Student: An exposed phenylalanine sits on a strand of this target, a type II toxin-antitoxin system HicB family antitoxin from Methanothrix sp., and the binder is a nanobody.

Target: MKVPKYHVMLRWEAEDEVYTAWVPSPPGCVTFGKTIDEALDMARDAIEGYVQILIAHDEEVPTDEDIIDRTVEIVAHA

Starting binder: DVQLQASGGGSVQAGGSLRLSCVASQNISIFGLMGWYRQVPGSQRERVALIYRGYTDFAGSVEGRFTISRDNAKNSIYLQMNNLKPEDSAVYYCRARNLLSYWGQGTQVTVSS

This is the structural model for those sequences.
């Protein structure tokens, strides 16, 4: 059985002095930590909890192997 | 549609105590991080206390004097402020976070010497 992997996005929140961690999949996993490692640990715990609930209810566990990230340039006039 | 209502401010003598309350219009379980900030006129808003997933974090100037708690059943967080000093006088704001950021209305705390 493959060990599932999930992409975790991180953003430094200068005002709160924490990192926000969130994932494209599964939805609704948003966590916080004072360091990158702490934020990732919290994200792992949240993802594991979400997955365990789905398994307990015999539901399909989402993966994020189809997730693609890209950037776009915008025009912003002040 | 998310509203945060802060209350509990008032006037108190130095050395006194106050308890601030912040009630959310929605179930606060959707916020992984909540806390309190304060601002005096002419200054930047500063972090006072944060609570997230069983951890608390305090500004150094209030550590040991303030505590923060969260009651999901009442959709509320609280700031217990003990041994208040005149420099604690400010407007206190409740804050909540998920990917978005929400602020409550301020409540005035005035500490006289």
């Amino acid at each position: 059985m493959k060990v599932p992997k999930y992409h975790v996005m991180l953003r430094w929140e200068a005002e709160d002095e924490v990192y926000t961690a969130w994932v494209p999949s599964p939805p609704g996993c948003v966590t916080f930590g004072k360091t990158i490692d702490e934020a990732l640990d919290m994200a792992r715990d949240a993802i594991e909890g979400y997955v365990q609930i789905l398994i307990a209810h015999d539901e399909e566990v989402p993966t994020d192997e189809d997730i693609i990230d890209r950037t776009v340039e915008i025009v912003a006039h002040a | 549609d998310v509203q945060l209502q802060a209350s509990g401010g008032g006037s108190v003598q130095a050395g006194g105590s106050l308890r601030l309350s912040c009630v959310a219009s929605q179930n606060i379980s959707i916020f992984g991080l909540m806390g309190w900030y304060r601002q005096v006129p002419g200054s930047q808003r500063e972090r006072v206390a944060l609570i997230y997933r069983g951890y608390t974090d305090f500004a150094g100037s209030v550590e040991g004097r303030f505590t923060i708690s969260r009651d999901n059943a009442k959709n509320s967080i609280y700031l217990q402020m003990n041994n208040l000093k005149p420099e604690d006088s400010a407007v206190y704001y409740c804050r909540a976070r998920n990917l978005l950021s929400y602020w409550g209305q301020g409540t005035q705390v005035t500490v006289s010497s």

How do they meet?

Tutor: That phenylalanine, target F32, touches binder L33, Y52 and R97, while binder arginines pair with nearby acidic residues. All structures and outcomes here are computed, not measured. Numbering is sequential along each chain, and mutations always refer to the binder.

Student: The first step is F31W+Y52S+L99W. F31 in CDR1 has no lasting contact, Y52 in CDR2 touches target V18 and F32, and L99 in CDR3 meets target R11, W22 and V30. Is the predicted effect on affinity positive, negative or null?

Tutor: Positive, most likely, and this becomes the working design. The pose shifts. W31 lies against target C29, A46, G49, Y50 and I53, and its backbone hydrogen-bonds to that of target V30. S52 meets target T31 and F32, and W99 target P24. Burying the large indole against a helix plausibly helps, though no mutation is isolated.

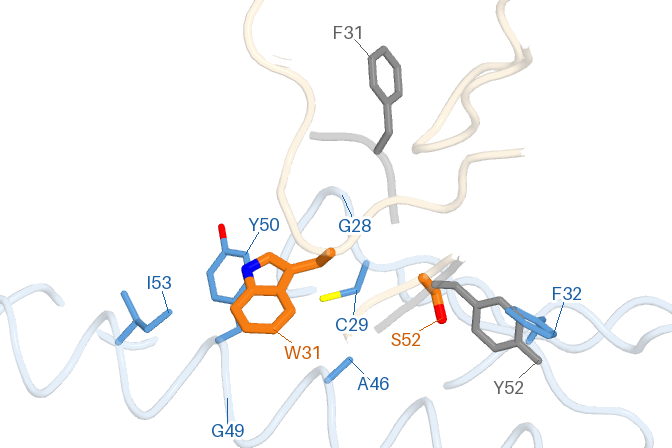
Y52S and F31W near target F32, Y50 and I53, with the old binder overlaid, old side chains gray, new ones orange and target residues blue. Throughout, dashed lines are the polar contacts of just the one model drawn; some don't hold up in repeat predictions, and the text doesn't count them.

Student: Binder D57 touches target F32 and pairs with K34, while binder R97 pairs with target E13 and D16. Could D57Y+R97Y cost some grip?

Tutor: Yes, the predicted grip loosens sharply, and no reliable pose emerges. Neutral tyrosines cannot form those salt bridges, which may explain it.

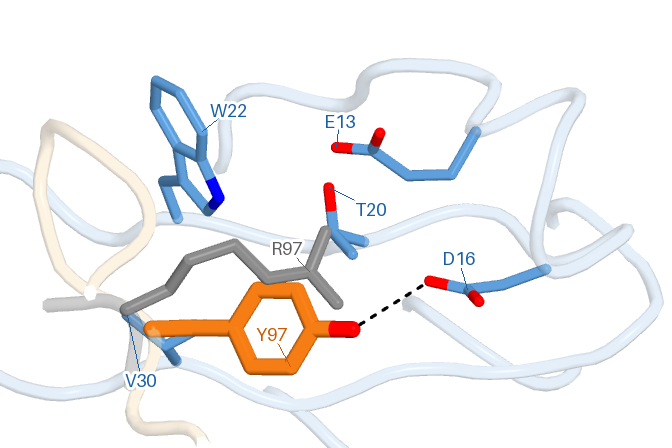
R97Y near target E13, D16 and W22.

Student: Binder Y55 touches target F32 and M42 and hydrogen-bonds to E38, R97 has its salt bridges, and W99 touches target P24. True or false: Y55Q+R97L+W99Y strengthens binding.

Tutor: False; predicted binding gets weaker. Q55 keeps target F32 and M42 and bonds to the F32 backbone, but loses E38. L97 touches target T20, and Y99 target W22. The lost polar pairings are a likely cost.

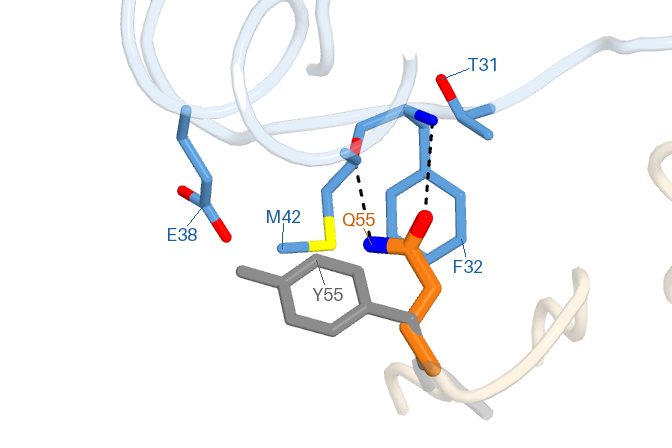
Y55Q among target F32, E38 and M42.

Student: Binder L33 rests on target V30 and F32, and N98 grazes target G28 and V30. How would you rate L33S+N98Y?

Tutor: Negative, by prediction. S33 keeps the same neighbors and Y98 touches target G28, but binder D57 loses target F32 and binder R97 loses target E13. A small polar serine probably covers that hydrophobic patch less well than leucine.

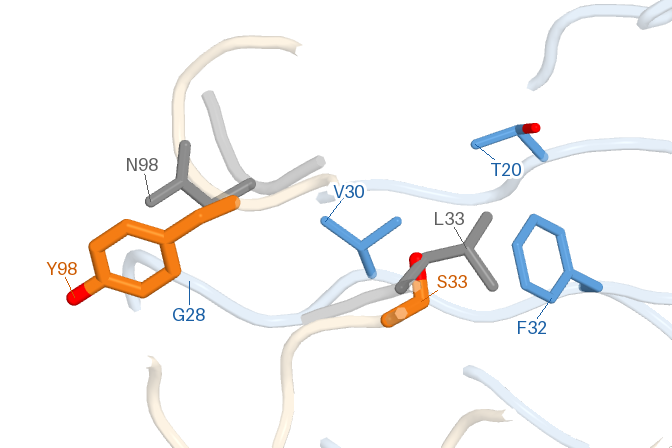
L33S and N98Y near target G28, V30 and F32.

Student: Binder S52 touches target T31 and F32, T56 brushes F32, Y55 bonds to target E38, and R97 pairs with target E13 and D16. Could S52T+Y55F+T56V+R97N loosen the hold?

Tutor: Yes, the modelled hold loosens, and the pose shifts. F55 moves toward target V18 and K34, T52 only skims target F32, and V56 loses contact. N97 keeps a hydrogen bond to target D16, without the charge. Binder W31 loses its backbone bond to target V30, so the shift may disturb a useful anchor.

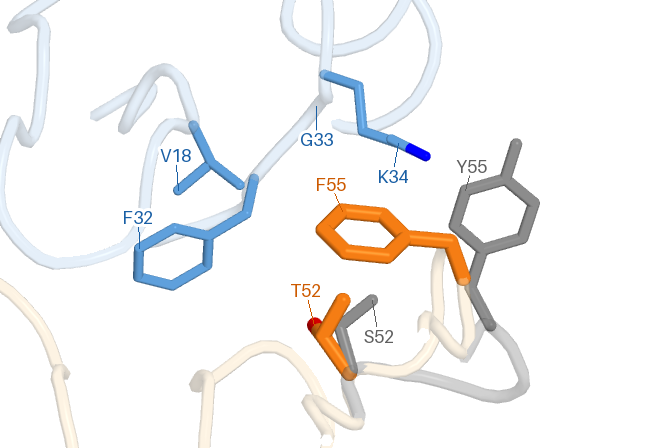
Y55F and S52T near target V18, F32 and K34, with the old binder overlaid.

Student: Neither M34 in CDR1 nor G54 in CDR2 holds on to the target. True or false: M34S+G54D strengthens binding.

Tutor: True, predicted binding improves, and this is the new working design. Neither new residue makes a lasting contact, but binder R53 now lies against target D45. The mutations might adjust the loops indirectly; the contacts give no firm explanation.

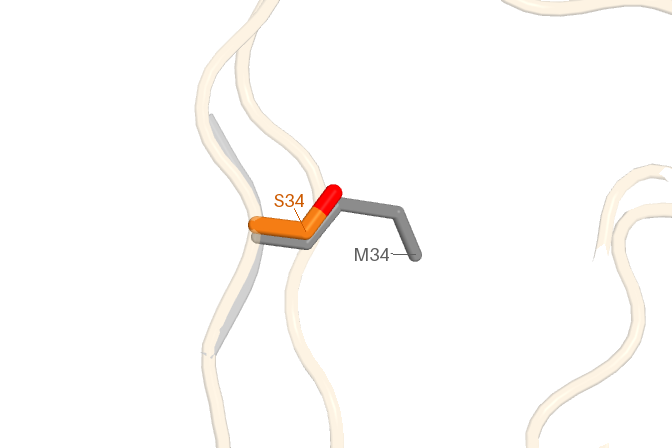
M34S, with no target residue close enough to draw.

Student: Binder I28 and S101 also sit clear of the target. Is I28V+S101D positive, negative or null?

Tutor: Negative, the predictions say. Both remain out of contact, and binder L33 gains target T20, so the contacts do not account for the decline.

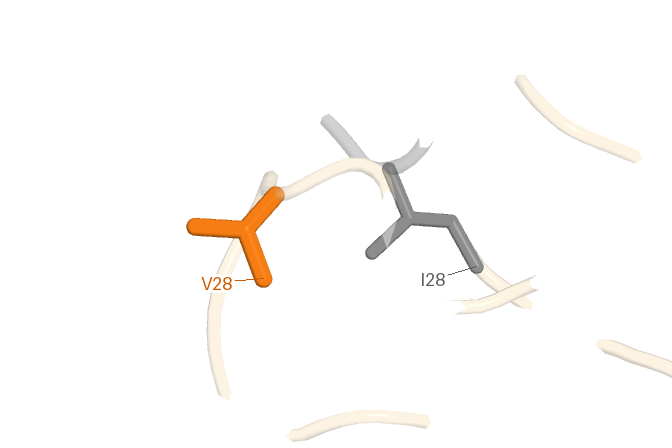
I28V, with no target residue near enough to show.

Student: Binder L50 lies against target D16, V18 and F32, while binder R53 touches target A46 and pairs with D45. Could L50W+R53S cost some grip?

Tutor: Yes, a great deal in the prediction, with no dependable pose. Tryptophan may be too bulky for the leucine's space, and serine gives up the charge pairing.

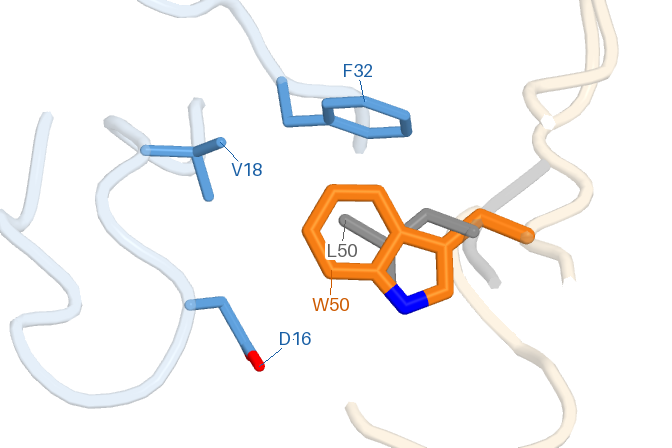
L50W beside target D16, V18 and F32.

Student: Binder W31 lies against target C29, G49, Y50 and I53. Y55 touches target F32, M42 and E38, and N98 grazes target W22, G28 and V30. True or false: W31F+Y55K+N98Y strengthens binding.

Tutor: False; predicted binding is far weaker, and the binder has no clear placement. Shrinking one ring and removing another could strip away hydrophobic cover, though Y98 may contribute too.

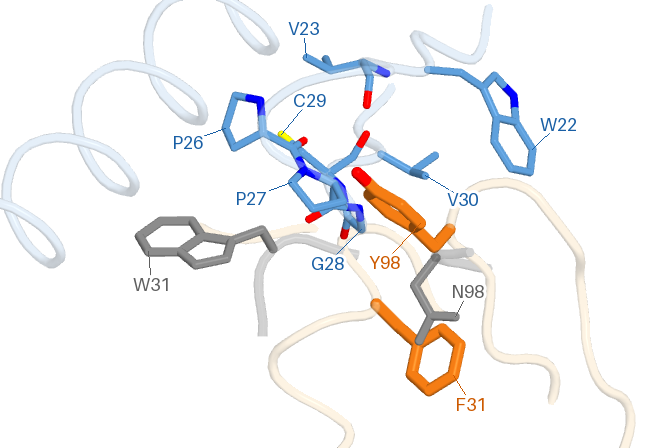
W31F and N98Y near target W22, G28 and C29, overlaid on the earlier pose.

Student: Take those same positions plus binder R53, the partner of target D45. How does W31F+R53G+Y55K+N98Y rate?

Tutor: Strongly negative, most likely, again without a trustworthy pose. Glycine removes a salt bridge, but the other mutations already fare badly without it, so its own cost is unclear.

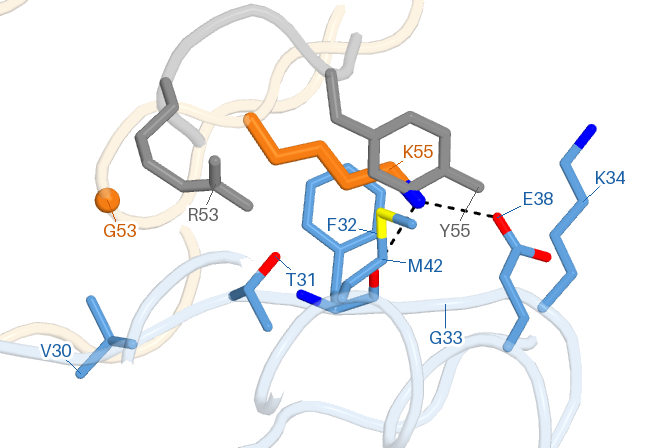
Y55K and R53G near target F32, E38 and M42.

Student: Binder W31 sits against the target helix, and S52 hydrogen-bonds to target T31 and the V30 backbone, beside F32. Could W31Y+S52Y weaken the grip?

Tutor: Yes, the computed grip weakens greatly, and no convincing pose appears. The starting binder has Y52, but in the shifted pose its ring may no longer fit so close to the strand.

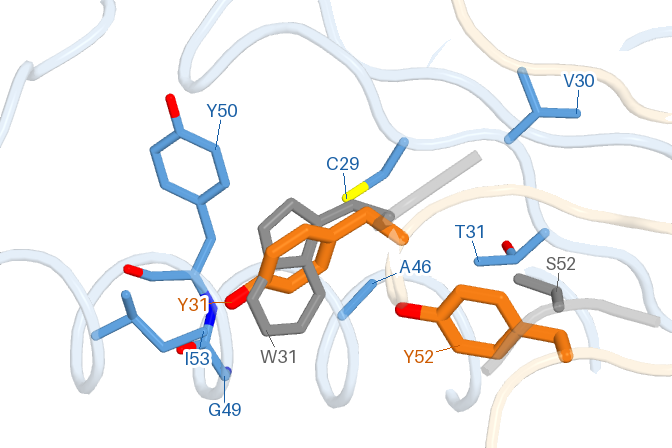
W31Y and S52Y near target V30, T31 and Y50.

Student: Binder S29 bonds to the backbone of target G28, W31 meets the helix, L50 covers target V18 and F32, and S52 bonds to the strand. True or false: S29G+W31H+L50H+S52N strengthens binding.

Tutor: False; expected binding drops steeply, leaving the pose uncertain. Histidine is more polar than tryptophan or leucine and probably suits these hydrophobic surfaces poorly.

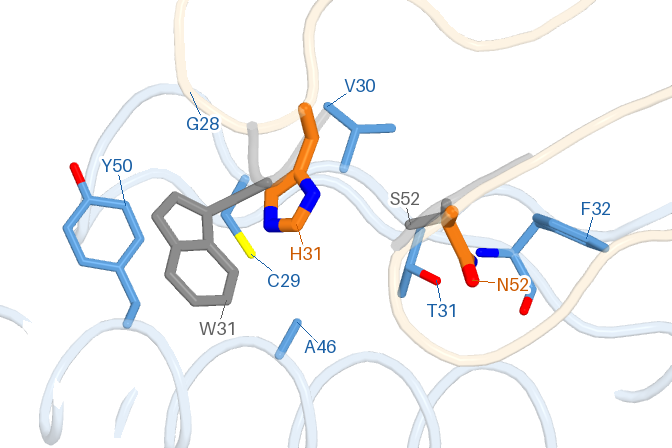
W31H and S52N near target V30, F32 and Y50, overlaid on the earlier pose.

Student: Binder T56 brushes target F32, and D57 touches it while pairing with target K34. What is your rating for T56M+D57W?

Tutor: Strongly negative in the model, with no settled pose. As in the D57Y step, a bulky ring replaces the lysine's acidic partner, so lost charge or crowding could be responsible.

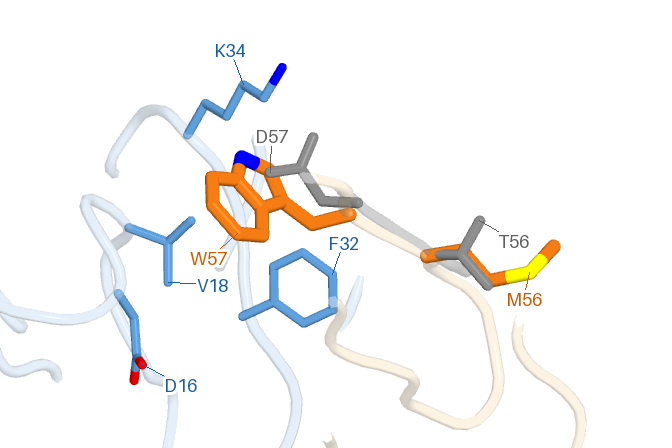
D57W and T56M near target F32 and K34, overlaid on the earlier pose.

Student: Binder W31 touches target C29, G49, Y50 and I53, and Y55 touches target F32 and M42 while bonding to E38. Could W31Y+Y55K cost some grip?

Tutor: Yes, the predicted loss is large. Yet Y31 keeps those neighbors and adds hydrogen bonds to the helix backbone, while K55 keeps its own and forms a salt bridge with target E38. The contacts do not explain this; perhaps how well the original rings fill the space matters more.

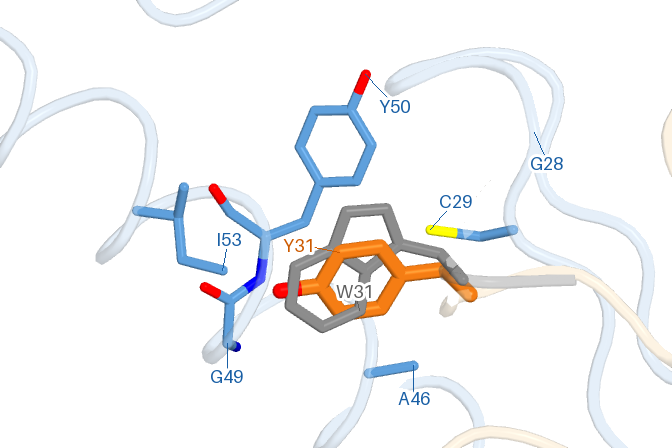
W31Y among target C29, G49, Y50 and I53.

Student: Binder S29 bonds to target G28, N98 skims target W22, G28 and V30, and L100 and S101 make no stable contact. True or false: S29F+N98T+L100G+S101D strengthens binding.

Tutor: True, modelled binding improves, and this becomes the working design. T98 only grazes target G28 and V30, and the other new residues stay clear. Binder L33 gains target T20 and binder Y55 sits closer against target E38, while binder R97 loses target E13 and W22, and binder W31 loses target C29. An indirect effect on loop shape is possible. S101D also appears in a losing step, so its own effect is unresolved.

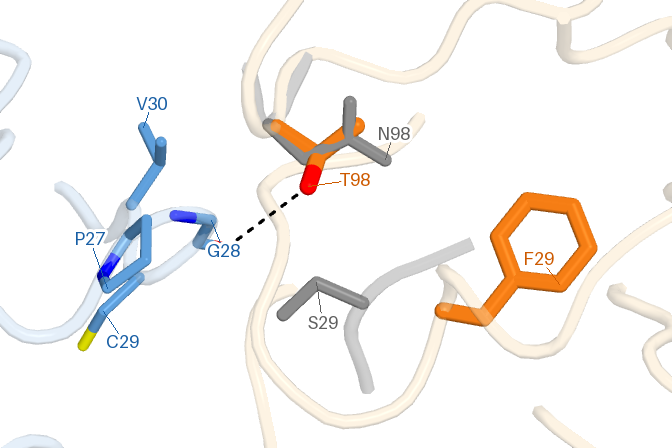
N98T and S29F near target G28, C29 and V30.

Student: Binder L33, L50, Y55 and D57 all touch target F32, with Y55 also bonding to target E38 and D57 to target K34. How do you rate L33I+L50I+Y55F+D57G?

Tutor: Strongly negative, most likely, with no credible pose. The swaps look mild, but together they reshape the pocket around target F32 and remove the groups that bind E38 and K34.

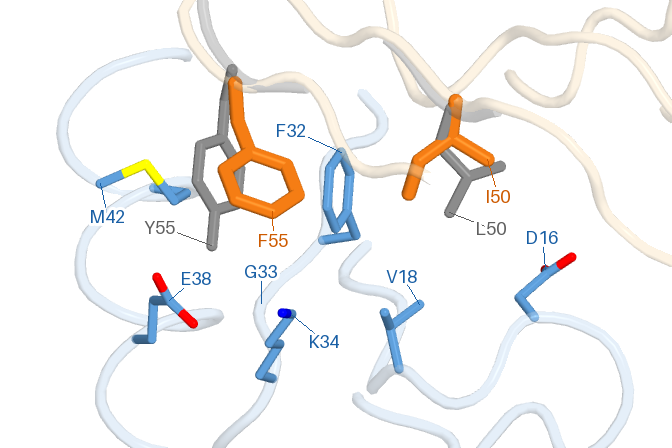
Y55F and L50I near target V18, F32 and E38, overlaid on the earlier pose.

Student: Binder I51 grazes target F32, S52 bonds to the backbone of target V30, and Y55 and D57 hold target E38 and K34. Could I51Y+S52D+Y55F+D57L loosen the grip?

Tutor: Yes, markedly, according to the prediction. Y51 still only grazes target F32, and D52 bonds to target T31 instead of V30. F55 retains only target M42, and L57 touches target F32 and K34 without a charge. These losses probably outweigh the salt bridges gained by binder R95 and R97.

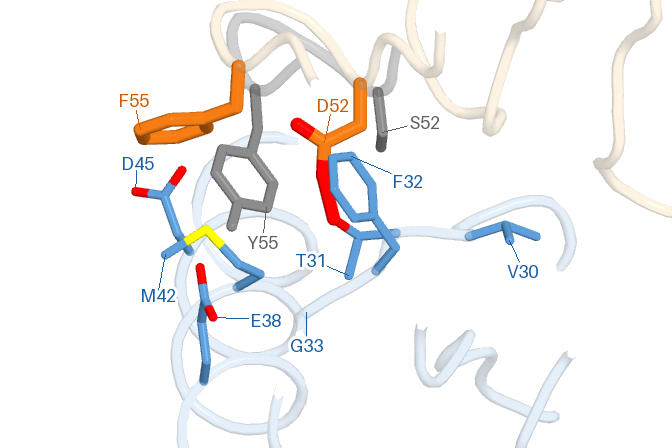
Y55F and S52D near target T31, F32 and M42.

Student: Which design comes out best?

Tutor: The one carrying F31W+Y52S+L99W, M34S+G54D and S29F+N98T+L100G+S101D. It is predicted to bind far better than the start, with a confidently modelled interface.

Final binder: DVQLQASGGGSVQAGGSLRLSCVASQNIFIWGLSGWYRQVPGSQRERVALISRDYTDFAGSVEGRFTISRDNAKNSIYLQMNNLKPEDSAVYYCRARTWGDYWGQGTQVTVSS

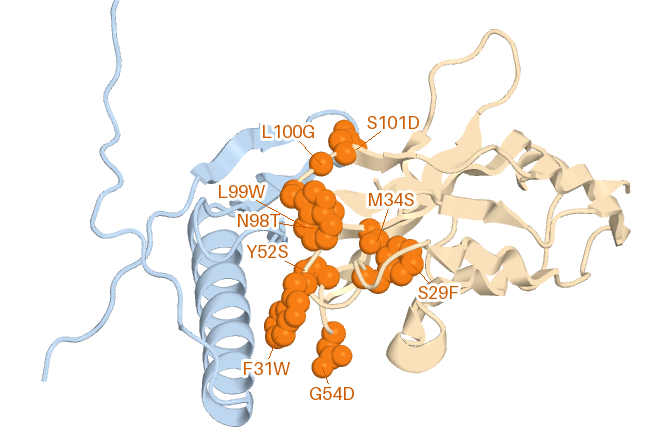
The whole final complex, with the target pale blue, the binder pale orange and side chains that differ from the start as orange spheres.

Student: So what does this target want from a binder?

Tutor: The predictions favor tryptophan at binder position 31, against target G49, Y50 and I53, with a backbone bond to target V30. They favor enclosing target F32 with leucines at 33 and 50, a small serine at 52, and a tyrosine at 55 that also bonds to target E38. Around that core they favor matched charges: binder R53 with target D45, binder D57 with target K34, binder R97 with target D16, and framework R45 with target E15.

They disfavor smaller rings at 31, bulky residues at 50, 52 or 57, and removing the tyrosine at 55 or the charges at 53, 57 and 97. Every step combines mutations, so these preferences are inferred from groups rather than established one position at a time.